User: The target is a DUF4352 domain-containing protein from Actinomycetota.

Target sequence: MAKVQAAILSDVAYIRDGLVYLLAGGINRVTTELPGTLNVALTVMVELEAIEFGQTHQITVKIVHADSATRVGEASGQFHSGDTSKLGPGEPMLLPLVVPLKGINLPMYGPYDIHVSVNGEPQQLLTFRALAPRR

Starting nanobody sequence: EVQLVESGGGQVETGGSLRLSCQASGSTSNGYTMAWFRQRPGKEREFVATISSDGNFITYGSSVKGRFTISRDNAKSTVYLQMNSLKPEDTAVYYCYAERGITESWGQGTQVTVSS

The two are predicted to dock like this:
Amino acid sequence: MAKVQAAILSDVAYIRDGLVYLLAGGINRVTTELPGTLNVALTVMVELEAIEFGQTHQITVKIVHADSATRVGEASGQFHSGDTSKLGPGEPMLLPLVVPLKGINLPMYGPYDIHVSVNGEPQQLLTFRALAPRR
Amino acid sequence: EVQLVESGGGQVETGGSLRLSCQASGSTSNGYTMAWFRQRPGKEREFVATISSDGNFITYGSSVKGRFTISRDNAKSTVYLQMNSLKPEDTAVYYCYAERGITESWGQGTQVTVSS
Repeated sequence: MAKVQAAILSDVAYIRDGLVYLLAGGINRVTTELPGTLNVALTVMVELEAIEFGQTHQITVKIVHADSATRVGEASGQFHSGDTSKLGPGEPMLLPLVVPLKGINLPMYGPYDIHVSVNGEPQQLLTFRALAPRR
Repeated sequence: EVQLVESGGGQVETGGSLRLSCQASGSTSNGYTMAWFRQRPGKEREFVATISSDGNFITYGSSVKGRFTISRDNAKSTVYLQMNSLKPEDTAVYYCYAERGITESWGQGTQVTVSS
């Protein structure tokens, strides 16, 4: 069924002609004073099999401070395959999605988990750390 | 560069509805991801909803999912935010946002006030 093939945090991400363009990909640290703010783009690459075309799919992104289990943010969305007319018979589609994770309050330093689920199925875990500025 | 003008803000009672509009002008709105953000009193600006340029990917922040609906009409270069079941915590300045590549534009904002 729908499967996440890759997920990455970046400063900027956008999609053009079915391809992802990223700036500063691979973020796993945020240096900030508290209270801090997460302002990133999450890119998720989803593979859809041909039987899944034409369906509405759901994506959920939950952000949790790992040590305290405090949920600090959540985004959810729906997506469709779009135009499949250029695919060969039985050919799967690799569909890039960009989820803006902007304005998310970071109340504590330390590790945060980003849980990505598609159609209710957990698919990816990303992590980042909020760190104090060095003096 | 695209220019964004929001409209449709105002005051409404709890449980009420409002529809925000954002008119894009200047260069074409084609190819832009459009979004709504809001800034509640004393808070940072936060994500509300996005819609991809082709309309095939729509996202919502959890606080508005099921109550708010984003849509776009590319022929009119307009994006909408239908806000239903409004709550006092939805009181904020709502900003339209457009992004294509590294280019981004923000509207001036429109105030939404939800009274008890």

All structures and outcomes here come from a prediction model, not from measurement, so real binding may differ.

What happens with G31D, T50F and I58Q together in the nanobody?

Reply: The predicted effect is positive, and all three substitutions are carried forward. In CDR1, D31 forms a salt bridge with target R16, where glycine has no lasting contact. In CDR2, F50 lies against target P100 as threonine does, and Q58 keeps the backbone hydrogen bond to target Q78. Binder E99 gains a salt bridge with target K102, while binder F47 and F57 lose contact with target P100 and V98, respectively. This candidate alone cannot show which substitution helps.

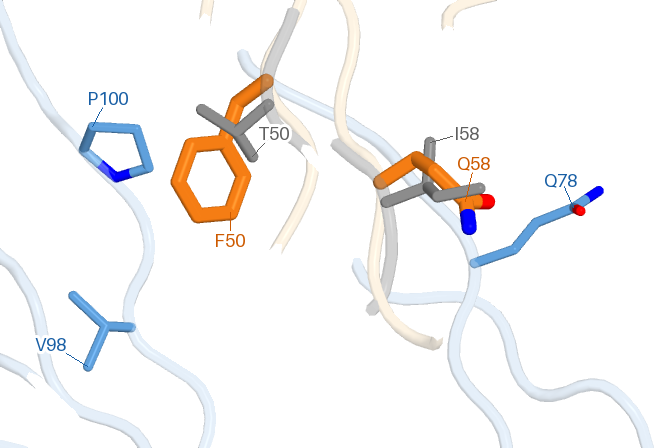
I58Q and T50F near target Q78, V98 and P100, with old side chains gray, new ones orange and target residues blue. Here and below, any dashes link polar atoms that lie close in one sampled model; the text goes by what most predictions agree on, which may be fewer bonds.

User: What about G101P in CDR3?

Reply: It is strongly disfavored by the calculation. Binder G101 only grazes target V12 and Y14, yet with proline the nanobody cannot be placed reliably. The loop may need glycine's flexibility or small size.

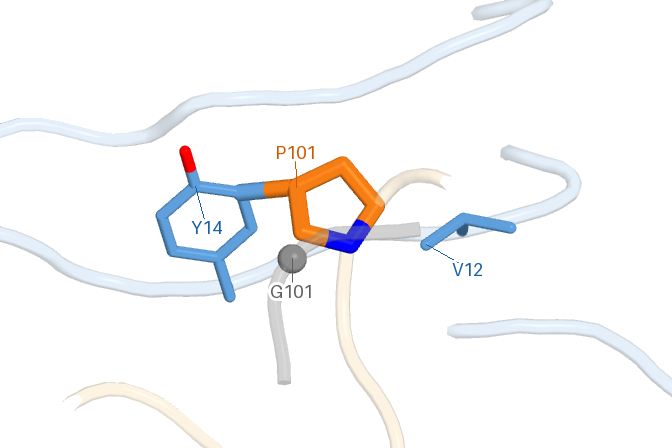
G101P beside target V12 and Y14.

User: And D31S?

Reply: The predicted effect is negative, so D31 stays. Serine gives up the salt bridge to target R16, and the one between binder E99 and target K102 also disappears. A negative charge near that arginine seems useful.

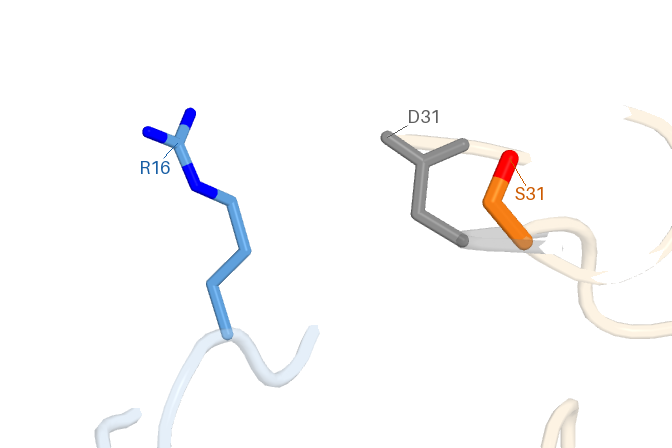
D31S beside target R16.

User: How does F57Y in CDR2 fare?

Reply: Its predicted effect is strongly negative. Binder F57 rests against target I59, F79, L97 and V99, whereas the tyrosine candidate has no dependable binding arrangement. This nonpolar patch probably accommodates a hydroxyl poorly.

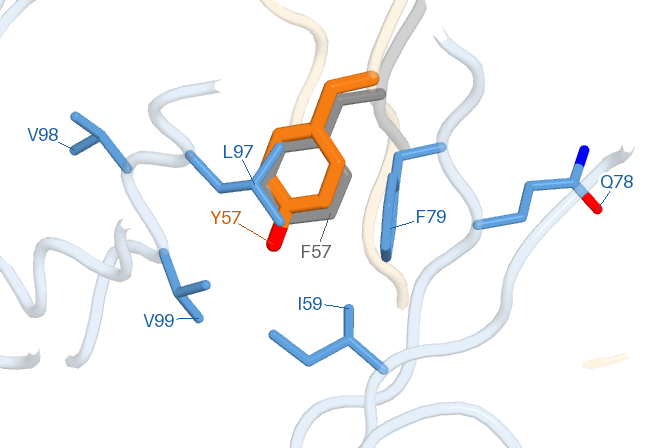
F57Y among target I59, F79, L97 and V99.

User: What about F57L?

Reply: The calculation strongly favors it, making this the best design so far. Leucine keeps the contacts with target F79 and L97 but drops I59 and V99. Binder Q58 adds a hydrogen bond to target Q78, and binder T59 trades target G77 for A75. A smaller hydrophobic side chain may let its neighbors settle more closely against the target.

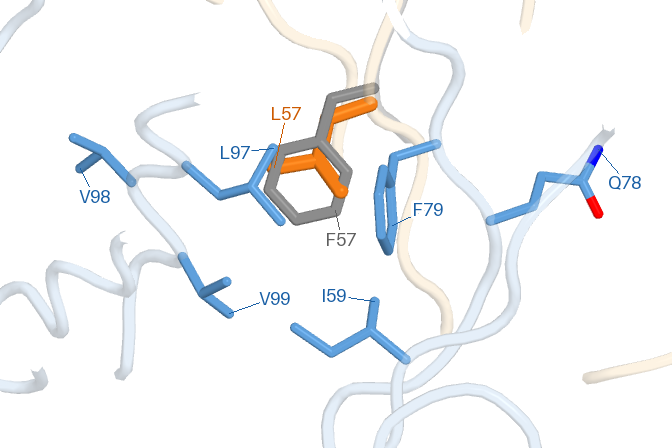
F57L among target I59, F79, L97 and V99.

User: What do F50T, L57F and E99D do together?

Reply: They have a large negative predicted effect. Binder T50 still touches target P100, and F57 regains target I59 and V99, but D99 in CDR3 lacks the salt bridge to target K102. Binder T59 moves from target A75 and S76 to G77. Undoing the favored leucine probably contributes, though the substitutions are not separated here.

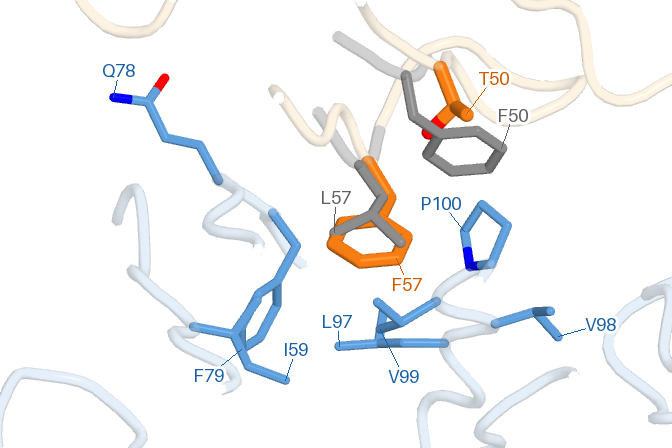
L57F and F50T near target I59, F79, L97, V99 and P100.

User: And T59N, Y97W and I102L?

Reply: This candidate is heavily disfavored. In the best design so far, binder T59 sits against target A75 and S76, while in CDR3, Y97 skims target K102 and I102 touches target V12. The candidate yields no reliable complex, so contacts cannot identify the cause.

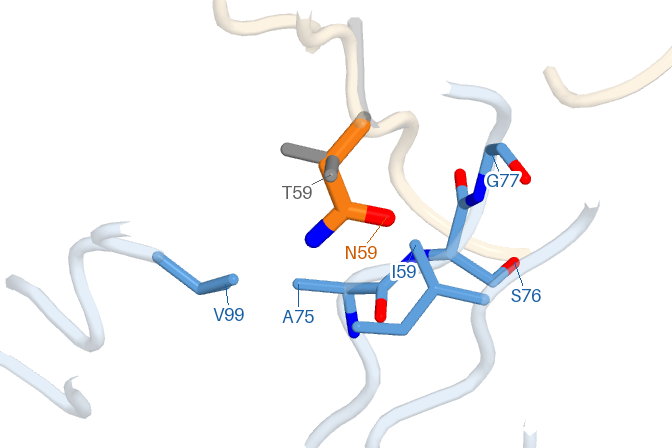
T59N overlaid on the earlier design's pose, near target A75, S76 and G77.

User: How about T28N, F50T and Q58L?

Reply: The predicted effect is sharply negative. Position 28 in CDR1 has no stable contact either way, and binder T50 still meets target P100. Binder L58 retains the backbone bond to target Q78 but loses the additional hydrogen bond, which its nonpolar side chain cannot make. Binder T59 also leaves target A75 and S76. That loss accompanies both candidates containing F50T, although neither isolates it.

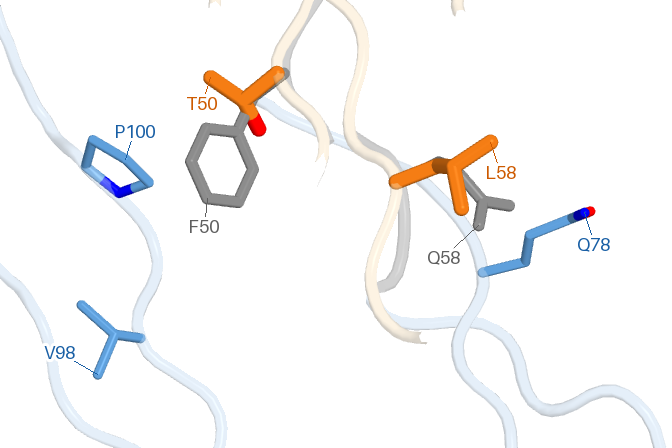
Q58L and F50T near target Q78, V98 and P100.

User: What comes of F50L, Y97K and G101R?

Reply: The calculation strongly disfavors them. Beforehand, binder F50 leans on target P100, with binder Y97 just reaching target K102 and binder G101 brushing target V12 and Y14. Afterward, the nanobody's placement is uncertain. New positive charges near target K102 and R16 could be repelled, but losing the ring or the glycine might also matter.

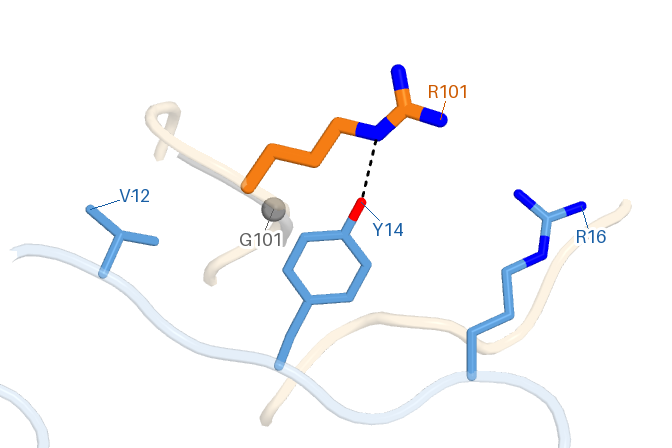
G101R near target V12, Y14 and R16.

User: What does E99D do alone?

Reply: Its predicted effect is strongly negative. Binder E99 forms a salt bridge with target K102, and with aspartate no trustworthy complex emerges. The charge is unchanged, which suggests that glutamate's extra length matters.

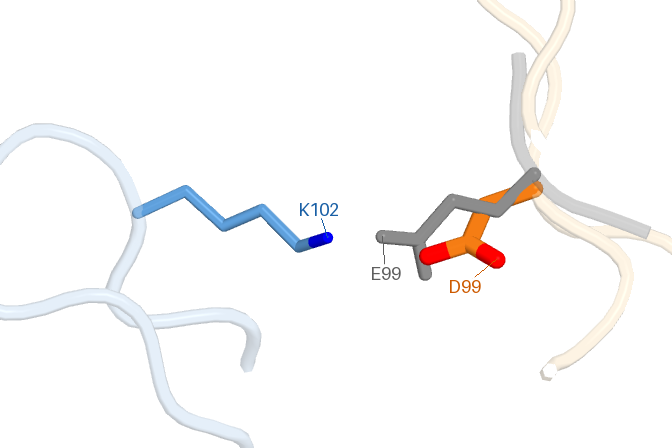
E99D beside target K102.

User: And I102F?

Reply: It is disfavored by a wide margin. Binder I102 touches target V12; phenylalanine also reaches target L23, but binder T59 loses target A75. The bulkier ring may shift the nanobody at the expense of CDR2, so an added contact need not be a gain.

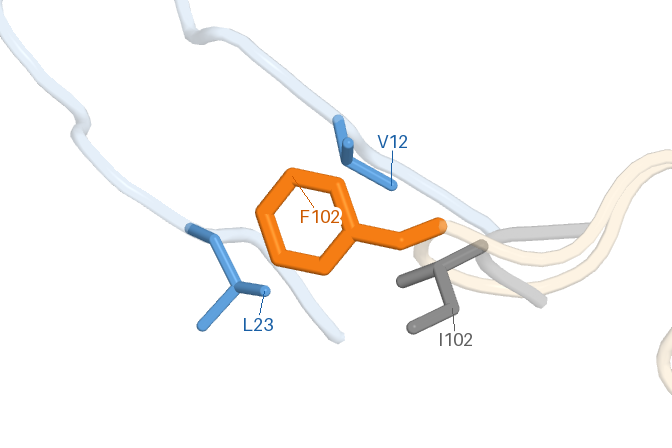
I102F beside target V12 and L23.

User: What about D54S in CDR2?

Reply: The calculation favors it, and it joins the best design so far. Neither side chain contacts the target consistently, but nearby binder N56 now rests on target H80 and adds a hydrogen bond to its backbone. The benefit appears indirect, perhaps through a change in loop shape.

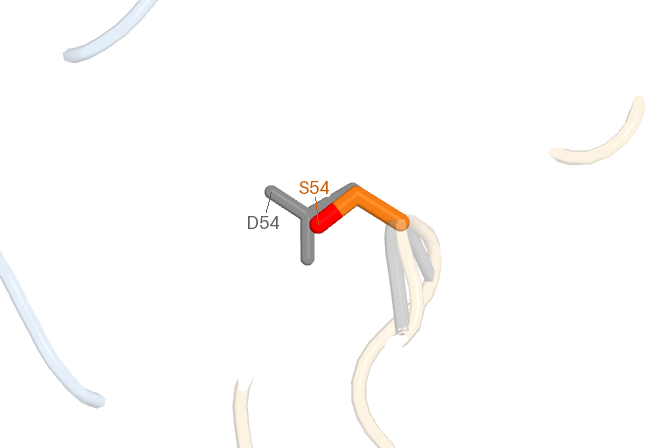
D54S, with no target residue close enough to be drawn.

User: How does I102T compare?

Reply: The predicted effect is about neutral, so I102 stays. In this background, both isoleucine and threonine make only glancing contact with target V12, Y14 and L23. That may be why a smaller, more polar residue is tolerated.

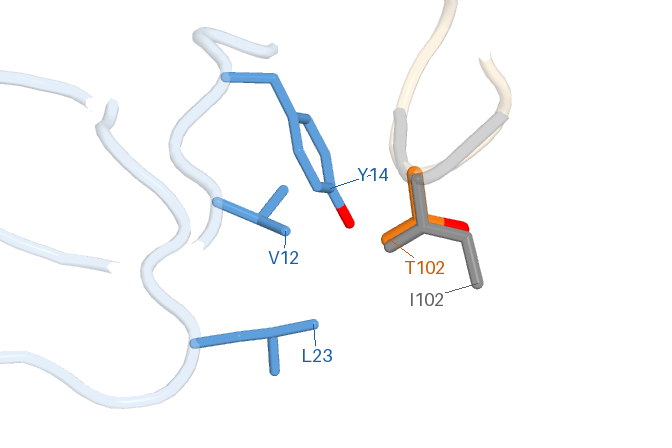
I102T near target V12, Y14 and L23.

User: What happens with N56D, L57N and I102M?

Reply: The combination is strongly disfavored. It alters binder N56, which bonds to target H80, binder L57, which meets target F79 and L97, and the lightly engaged binder I102. No convincing placement remains. Putting polar asparagine on the hydrophobic patch is a plausible cause, but the other substitutions may contribute.

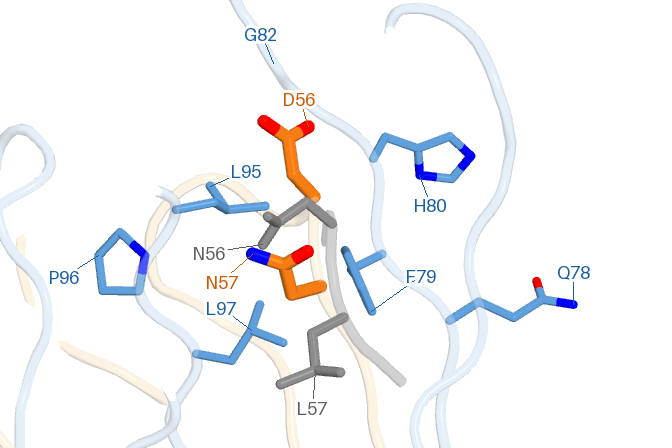
L57N and N56D near target Q78, F79, H80 and L97.

User: And E99D, now that the binder carries S54?

Reply: The predicted effect is negative. Here neither glutamate nor aspartate holds a steady target contact, so a lost salt bridge cannot explain it. Binder D31 gains contact with target R16, but binder R100 also approaches that arginine. The shorter side chain may reshape CDR3 and bring these positive charges together.

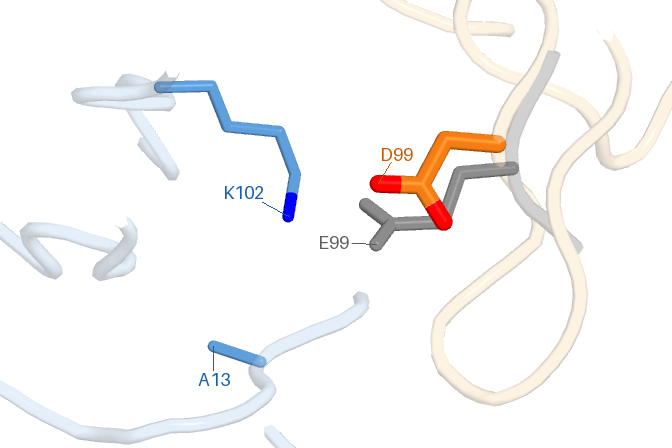
E99D near target A13 and K102.

User: Which design is best overall, and what does this target want from a binder?

Reply: The best carries G31D, T50F, D54S, F57L and I58Q. It is strongly favored over the start, and its interface is predicted with confidence.

Final sequence: EVQLVESGGGQVETGGSLRLSCQASGSTSNDYTMAWFRQRPGKEREFVAFISSSGNLQTYGSSVKGRFTISRDNAKSTVYLQMNSLKPEDTAVYYCYAERGITESWGQGTQVTVSS

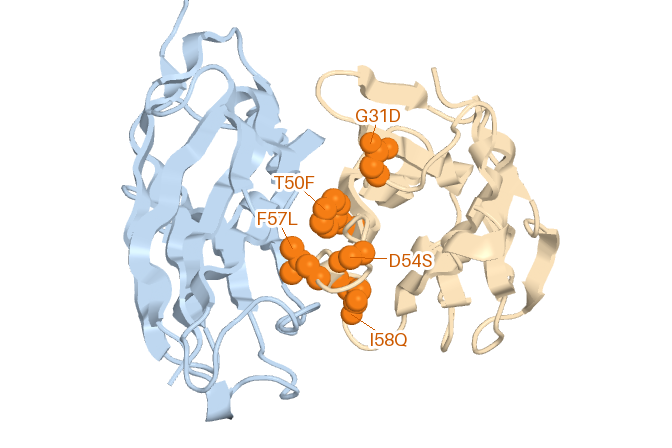
The whole final complex, with the target pale blue, the binder pale orange and side chains that differ from the start as orange spheres.

The predictions favor an interface centered on CDR2 and the adjoining framework. Binder N56, Q58 and Y60 pair their backbones with target H80, Q78 and S76, respectively, and binder T59 lies against target A75 and S76. Framework residues F37, F47, S62 and K65 touch target K102, A75, E74 and S76, in that order.

The clearest preference is at binder position 57, where leucine against target F79 and L97 outperforms phenylalanine and tyrosine. On either side, the amides of N56 and Q58 offer extra hydrogen bonds, and serine is favored over aspartate at binder position 54. Binder F50 covers target P100, although neither it nor binder Q58 is tested alone.

Elsewhere in the binder, the calculation prefers aspartate to serine at 31 and glutamate to aspartate at 99. Neither keeps a steady contact in the final complex, where binder E104 supplies the salt bridge to target K102. The predictions argue against tyrosine at 57, proline in place of G101 and phenylalanine at 102, where isoleucine or threonine serves. Less certainly, because the evidence comes from combined substitutions, they also discourage asparagine at 57 and added positive charge in CDR3.